# Tuning a minibinder against flavodoxin, swap by swap

The target is a flavodoxin from Actinomycetota: MRALVVYESMFGNTQAIAESIAKGLAESMDVEILEVSSAPSVIADIELLVVGGPTHQFGMSRPQSREAAFKETDKALVSESIGIREWIKAVRIDVPALACSTFDTKVEKPPLPGAASKKAEKKLRKKGVRIVLEAETFDVDGMTGPLIDGELERAHVWGETLASAAAVPTGA

The starting design is a 66-residue minibinder: QEYPKIRLVKYDDPNDDDDDDAYRIEDEDGNIIYDYNEPRPPLSWYEAFRLLQEDWEYKEELRRRR

Modelled complex:
């Protein structure tokens, strides 16, 4: 089975979670991981799609928050152009009922409404995917990080669980 | 000094095709402090986030004193 992990990241926290998820998946699947600007415009010949991004402005990032993010760090941003909002809107999915799950990274405190994973899940359902695990949030300590202790391990386990869930035959 | 009292306001975003919930940050008088639909908001998202964090920490401190 082949999986594709597509991620958006500003400060590296979402990239780290995506990499940990991919390591969990790789225990039982062939996995490709791509930053969103390198992701294909047509999805074909895969059995699992995983999409993740940071939660900004109560959901998936927008151009204004991505532009503002440059002022928050001396380092280059991981994703400098598009985010998962634009990619999901444009992508064509050529796999009927493609197994899919979404994740986000989100500041733990304050507890704000909205999650990029839930917004992405809703939009991907409109593209005809089959959600195999509900949207998952991984916590960050502050807007630029770091990840809360234990979240990388939790992401690895979530990846293992995803691979098992994607292997279950539909209708069985 | 008194903390600025802010509130998170849910609204229907006219620019979102999927009818997703949108939020903006207002002061007590209803002035917009942050909204991504504003072309020039008084604060950037990150400045607005810091206000949300300070407001939450203040309210948490009050709760602990009860």
């Amino acid at each position: 089975m082949r999986a594709l992990v597509v991620y958006e990241s500003m400060f590296g926290n979402t990239q780290a979670i995506a990499e940990s998820i991919a390591k969990g998946l790789a225990e039982s699947m062939d996995v490709e991981i791509l930053e969103v600007s390198s992701a294909p415009s047509v999805i074909a010949d895969i059995e699992l799609l995983v999409v993740g991004g940071p939660t900004h402005q109560f959901g998936m990032s927008r151009p204004q928050s991505r532009e503002a993010a440059f002022k928050e760090t001396d380092k280059a941003l991981v994703s400098e152009s598009i985010g998962i909002r634009e990619w999901i809107k444009a992508v064509r999915i050529d796999v009927p009922a493609l197994a899919c799950s979404t994740f986000d990274t989100k500041v733990e405190k304050p507890p704000l409404p909205g999650a990029a994973s839930k917004k992405a899940e809703k939009k991907l359902r409109k593209k005809g995917v089959r959600i195999v695990l509900e949207a998952e949030t991984f916590d960050v300590d502050g807007m630029t990080g770091p990840l809360i202790d234990g979240e990388l391990e939790r992401a690895h386990v979530w990846g293992e669980t995803l691979a098992s869930a994607a292997a279950v035959p539909t209708g069985a | 000094q008194e903390y600025p009292k802010i509130r998170l306001v849910k609204y229907d975003d006219p620019n979102d095709d999927d009818d997703d919930d949108a939020y903006r940050i207002e002061d007590e008088d209803g002035n917009i402090i942050y909204d991504y639909n504003e072309p020039r908001p008084p604060l950037s998202w990150y400045e607005a986030f810091r206000l949300l964090q300070e407001d939450w920490e203040y309210k948490e401190e009050l709760r602990r004193r009860r």

The site combines exposed hydrophobic side chains with a polar rim. Target loops supply F11, the stretch from H56 to F58, a proline-rich segment from K109 to P113, and M143. Around them lie the target's R62, a helix carrying S65 to E72, and several lysines. The binder meets this surface with a helix, its strands and their loops.

Every structure here is computed, and every statement about binding is inferred from those models rather than measured.

## 1. What does Y34F do on the third strand?

Y34F leaves predicted affinity about where it was. The binder's Y34 rests against target Q57 and hydrogen-bonds to it. Phenylalanine keeps the ring contact but has no hydroxyl for the bond. Links from binder D16 and Y36 to target R62 also drop out, so these polar contacts appear dispensable. The starting design remains the running best.

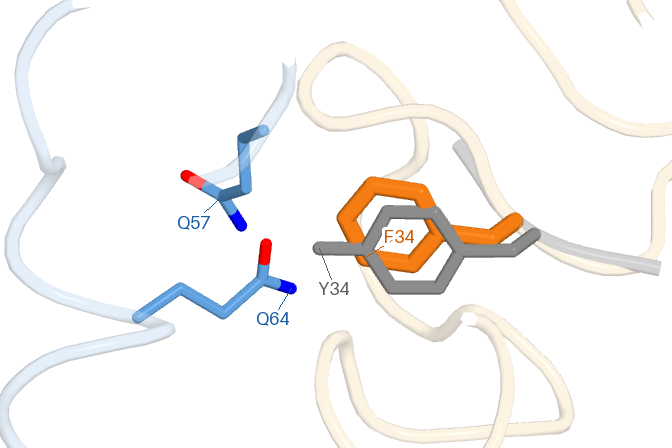
Y34F beside target Q57 and Q64, with the old side chain in gray, the new one in orange and target residues in blue. The close-ups each come from a single predicted structure, whose polar contacts are dashed; some don't hold up in repeat predictions, and the text doesn't count them.

## 2. How do D13W and D18Q affect the acidic loop?

With D13W and D18Q together, predicted affinity is lower. Binder D13 forms a salt bridge with target R62, and binder D18 pairs with target K123 and K126. Neither replacement finds a lasting partner, although neighboring aspartates pick up new bridges. Removing negative charge beside a basic surface is a plausible cause, but the cost cannot be assigned to either swap alone.

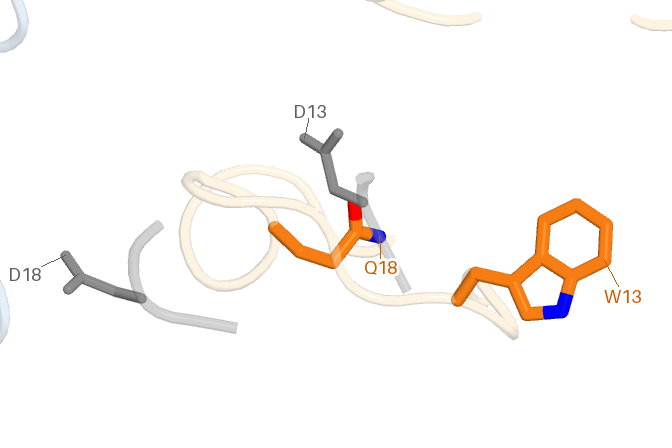
D13W and D18Q, with the old binder superimposed on the new pose.

## 3. What happens with W56V on the helix?

W56V lowers predicted affinity. The binder's tryptophan lies across target K109, P110 and P111, while valine reaches only P110. Proline rings stack well on broad aromatic faces, and valine probably offers too little surface. Further along the helix, binder W45 and Y46 lose contacts too.

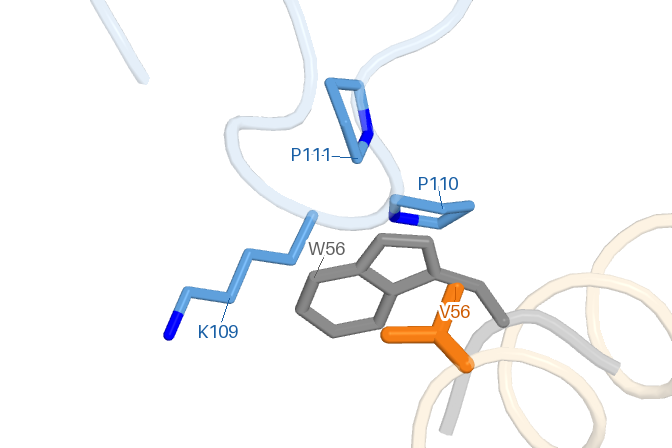
W56V next to target K109, P110 and P111.

## 4. Does Y36F change anything?

Predicted affinity is lower with Y36F. In the loop after the third strand, binder Y36 leans on target R62 and hydrogen-bonds to it. Phenylalanine sits against target Q57 and F58 instead, and the binder's acidic loop changes partners. A purely hydrophobic ring may be a poor match for this polar edge.

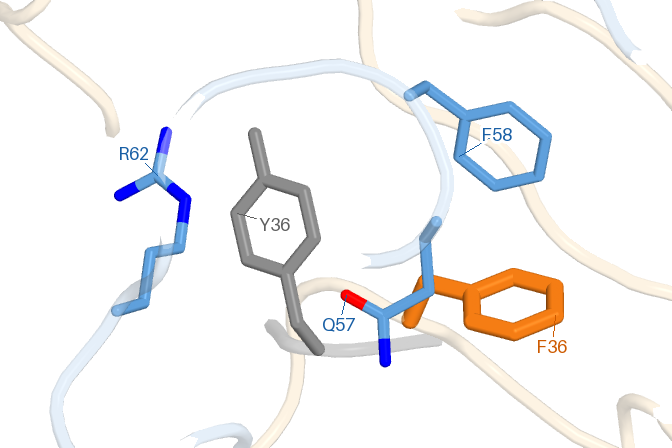
Y36F among target Q57, F58 and R62.

## 5. How does Y34L fare?

The Y34L mutant has lower predicted affinity. Leucine still touches target Q57 without hydrogen-bonding to it, just as the tolerated phenylalanine does, so that missing bond is an unlikely explanation. The flat ring may help seat the binder: with leucine, binder Y46 also loses its hydrogen bond to target H56.

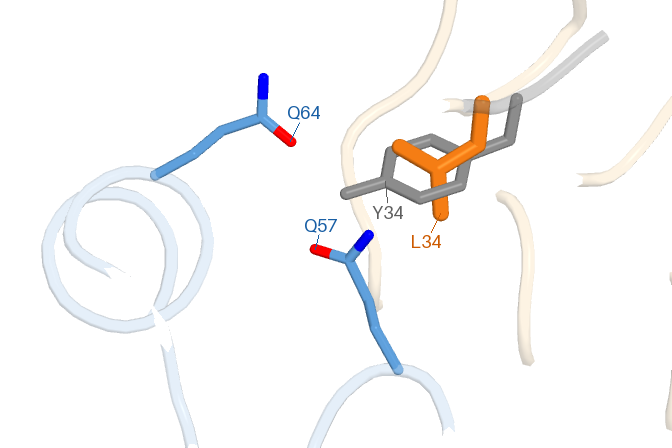
Y34L beside target Q57 and Q64.

## 6. What comes of D21A in the acidic loop?

D21A makes no appreciable difference to predicted affinity. Binder D21 only grazes target K119, and alanine does the same, so this particular charge seems to contribute little. The starting design is still the running best.

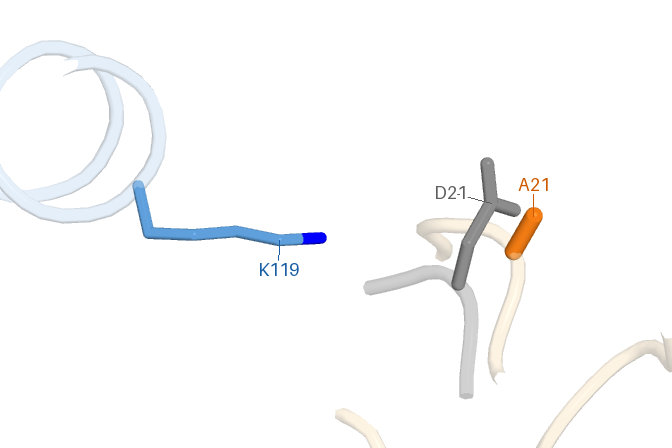
D21A near target K119.

## 7. What do F49V and Q53K do together?

F49V with Q53K gives higher predicted affinity, and this mutant becomes the running best. On the binder's helix, F49 touches target V107, P110, L112 and M143, whereas valine keeps only M143. Binder K53 stays against target P110 but gives up glutamine's hydrogen bond to the K109 backbone.

Those losses do not explain the gain. Binder Y34 shifts its packing from target Q57 to F58, and binder Y36 now meets Q57, so a smaller residue at 49 might let the binder settle differently. Neither swap is tested alone, and both are carried forward.

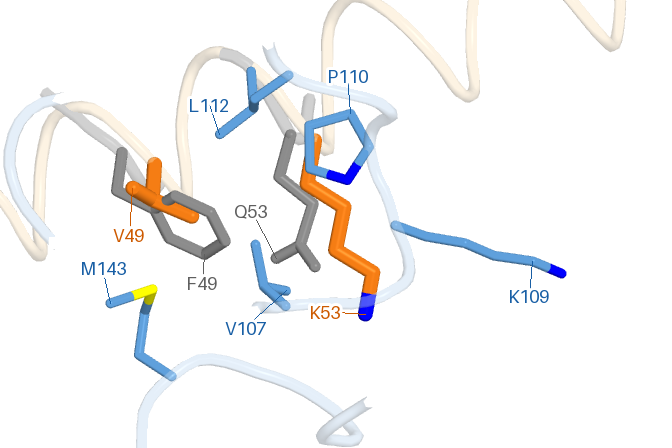
F49V and Q53K with target V107, K109, P110, L112 and M143.

## 8. How does the helix respond to W45N and R50N?

Predicted affinity is far lower after W45N and R50N. Binder W45 spans target H56, Q57, F58, S65 and M143. Asparagine hydrogen-bonds to Q57 and touches S65 and A68, but cannot cover the same area. Meanwhile, R50N removes the salt bridge to target E72, and binder Y34 loses several contacts. Losing the large central ring probably hurts, though the missing charge pair may share the blame.

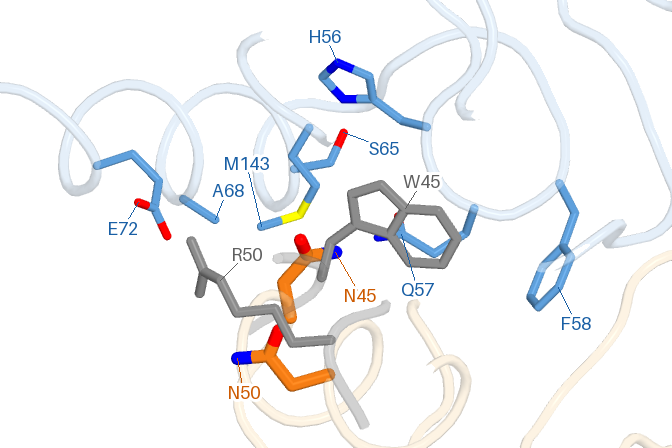
W45N and R50N with target H56, Q57, F58, S65, A68, E72 and M143.

## 9. Where do Y36I and Y46W lead?

Y36I plus Y46W comes out about level in predicted affinity, so the running best stays. On the helix, W46 keeps most of tyrosine's neighbors, including target F11, H56, A68, A69 and M143. It still hydrogen-bonds to the S65 backbone, though no longer to H56. Binder I36 retains target Q57 and R62 and adds F58. Position 46 seems to have room for a larger ring, although the two swaps could be offsetting each other.

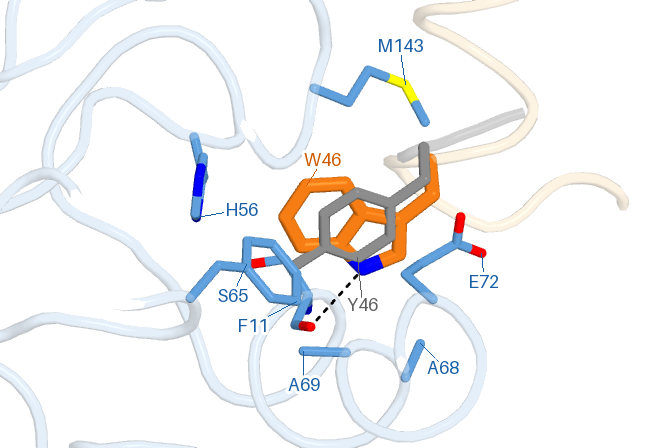
Y46W among target F11, H56, S65, A68, A69, E72 and M143.

## 10. What is the effect of D21N?

Predicted affinity holds steady with D21N. Like aspartate and alanine, asparagine merely brushes target K119. This supports the idea that binder position 21 lies outside the working interface.

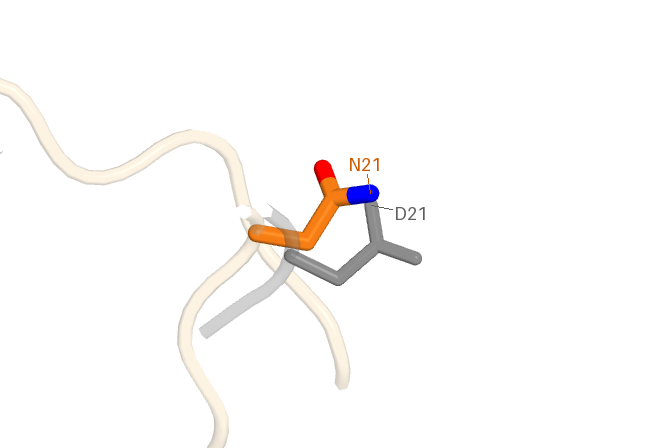
D21N on the binder, with no target residue near enough to be drawn.

## 11. What does Y36T bring?

Y36T yields higher predicted affinity and joins F49V and Q53K in the running best. At this stage, binder Y36 lies against target Q57 and R62. Threonine keeps the R62 contact, and its backbone hydrogen-bonds to Q57.

Elsewhere, binder D13, D16 and D18 gain salt bridges to target R62, R85 and K126 respectively, while binder Y34 loses a hydrogen bond to target Q64. A compact polar side chain may let the main chain approach the target in a way that tyrosine and phenylalanine do not.

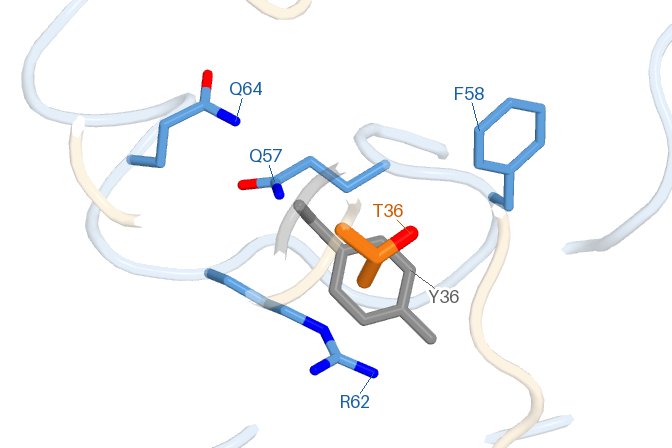
Y36T with target Q57, F58, R62 and Q64.

## 12. How do N37E and V49I play out?

The pair N37E and V49I lowers predicted affinity. In the binder's loop, E37 turns a hydrogen bond with target R62 into a salt bridge. On the helix, I49 adds target V107, P110 and L112 to valine's M143 contact. However, the bridges from binder D13, D16 and D18 disappear.

Isoleucine touches the same residues as the original phenylalanine, which hints again that bulk at 49 is unhelpful. Alternatively, binder E37 may compete with D13 for target R62. This mutant cannot separate the two explanations.

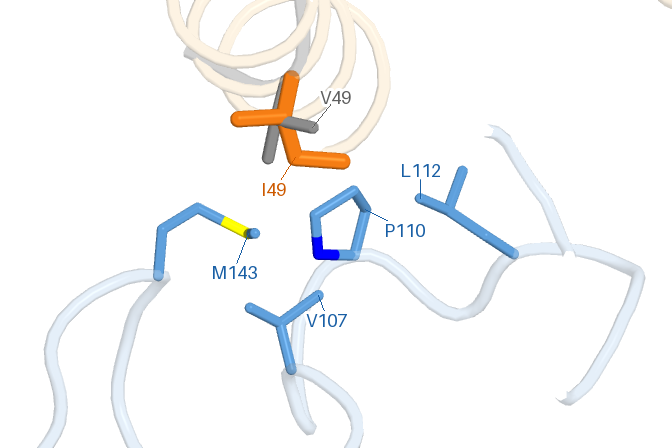
V49I facing target V107, P110, L112 and M143.

## 13. What follows from W45E and Y46F?

W45E with Y46F sends predicted affinity far lower. Binder E45 hydrogen-bonds to target H56, S65 and the Q57 backbone, but lacks tryptophan's contacts with F58 and L112. Binder F46 keeps most of tyrosine's packing while losing the bond to the target's S65 backbone. Burying a carboxylate means stripping away its water, and the new hydrogen bonds probably cannot repay both that cost and the lost hydrophobic surface.

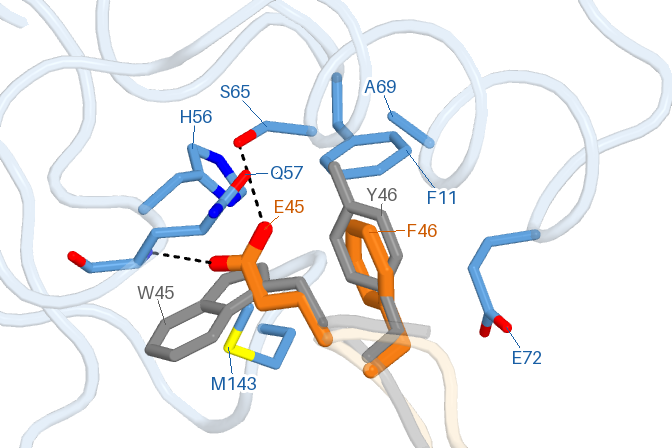
W45E and Y46F with target F11, H56, Q57, S65, A69, E72 and M143.

## 14. Does the extra length of D17E matter?

D17E leaves predicted affinity essentially unchanged. In the running best, binder D17 has no consistent partner, and glutamate finds none either. The surrounding loop rearranges, with binder D18 moving from target K126 to R85 and K89. The loop appears to have several comparable ways of meeting the basic surface.

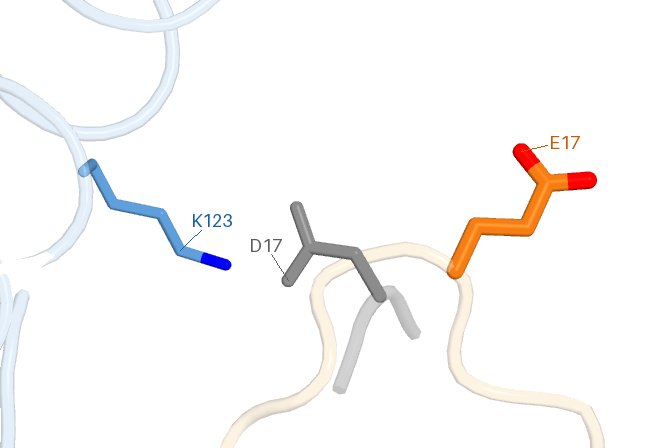
D17E near target K123.

## 15. What does Y46F do alone?

By itself, Y46F gives about the same predicted affinity. The ring still sits among target F11, H56, A68, A69, E72 and M143, and the hydrogen bond to the S65 backbone goes with no evident net cost. Binder D35 and E38 gain backbone bonds to target Q64. This result points to W45E as the main cause of the large drop in mutant 13.

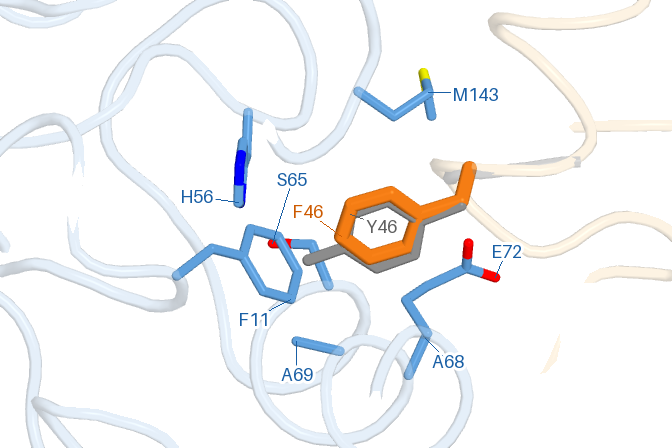
Y46F surrounded by target F11, H56, S65, A68, A69, E72 and M143.

## 16. How does T36S compare?

T36S roughly matches the running best in predicted affinity, and threonine is kept. Serine touches target F58 in place of R62 but preserves the backbone hydrogen bond to Q57. That shared bond suggests that small size and backbone placement matter more here than threonine's methyl group.

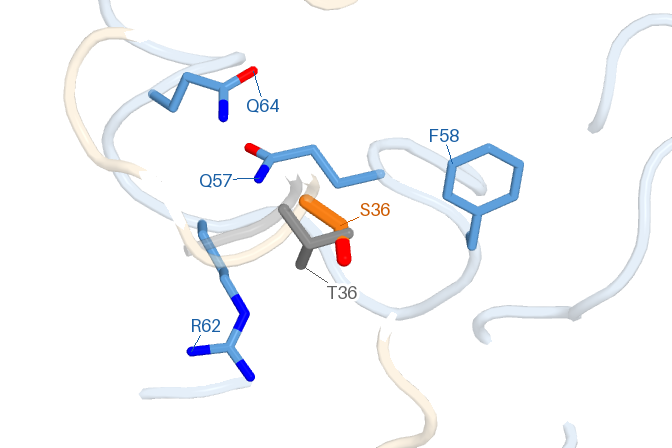
T36S with target Q57, F58, R62 and Q64.

## 17. What happens when S44D accompanies Y46F?

Predicted affinity scarcely moves with S44D and Y46F, and neither is adopted. Just before the helix, binder S44 only skims target Q64 and A68. Aspartate rests on A68 and forms a salt bridge with target K71, while binder F46 behaves as it does alone. The new bridge may add little because water competes well for charges at an interface's edge.

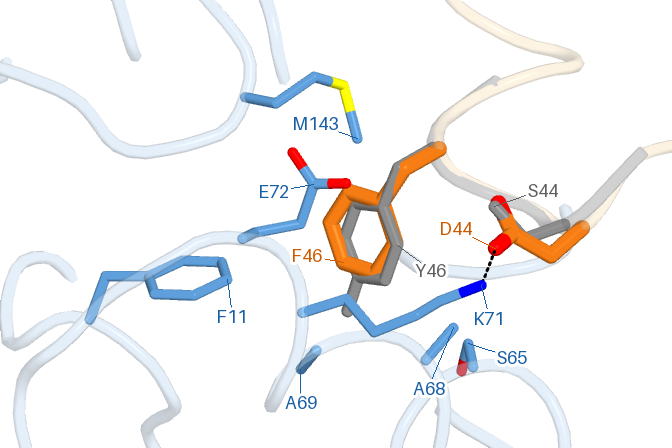
S44D and Y46F with target F11, S65, A68, A69, K71, E72 and M143.

## What does this flavodoxin want from a binder?

The overall best is mutant 11, carrying Y36T, F49V and Q53K: QEYPKIRLVKYDDPNDDDDDDAYRIEDEDGNIIYDTNEPRPPLSWYEAVRLLKEDWEYKEELRRRR

Its predicted affinity is far higher than the starting design's, and its interface is modelled with confidence.

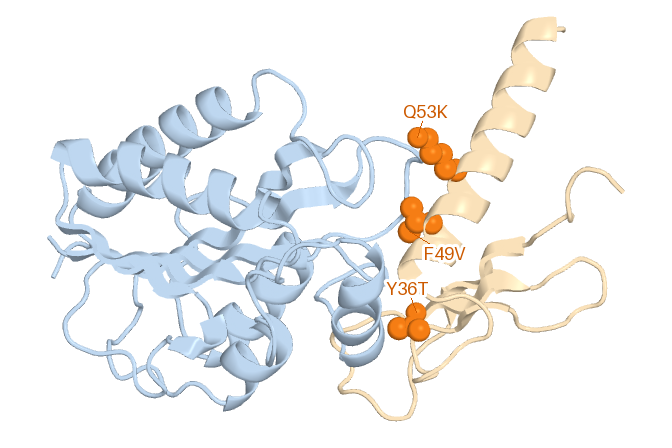
The final complex, with the target in pale blue, the binder in pale orange and the side chains changed by Y36T, F49V and Q53K as orange spheres.

The predictions favor aromatic anchors on the binder's helix. W45 covers the target patch around F58, L112 and M143, and W56 lies on target P110 and P111. Position 46 suits an aromatic ring against target F11 and H56, with the hydroxyl optional. On the strands, position 34 also prefers a ring, while binder L8 and Y23, never swapped, cover target F58 and P113.

Beside those anchors, the models favor smaller residues: threonine or serine at binder position 36, where the backbone can bond to target Q57, and valine at 49 in combination with lysine at 53. Around the rim, the best design keeps an acidic loop facing target R62, R85 and K126, and binder R50 opposite target E72. Binder positions 17, 21 and 44 tolerate the swaps tried.

The changes to avoid, by these predictions, are a small polar or charged residue at binder position 45, trading the rings at 34 or 56 for aliphatic side chains, phenylalanine at 36, and removing the charges at 13 and 18 together. Extra contacts alone are a poor guide, since several mutants add packing or salt bridges with no rise in predicted affinity.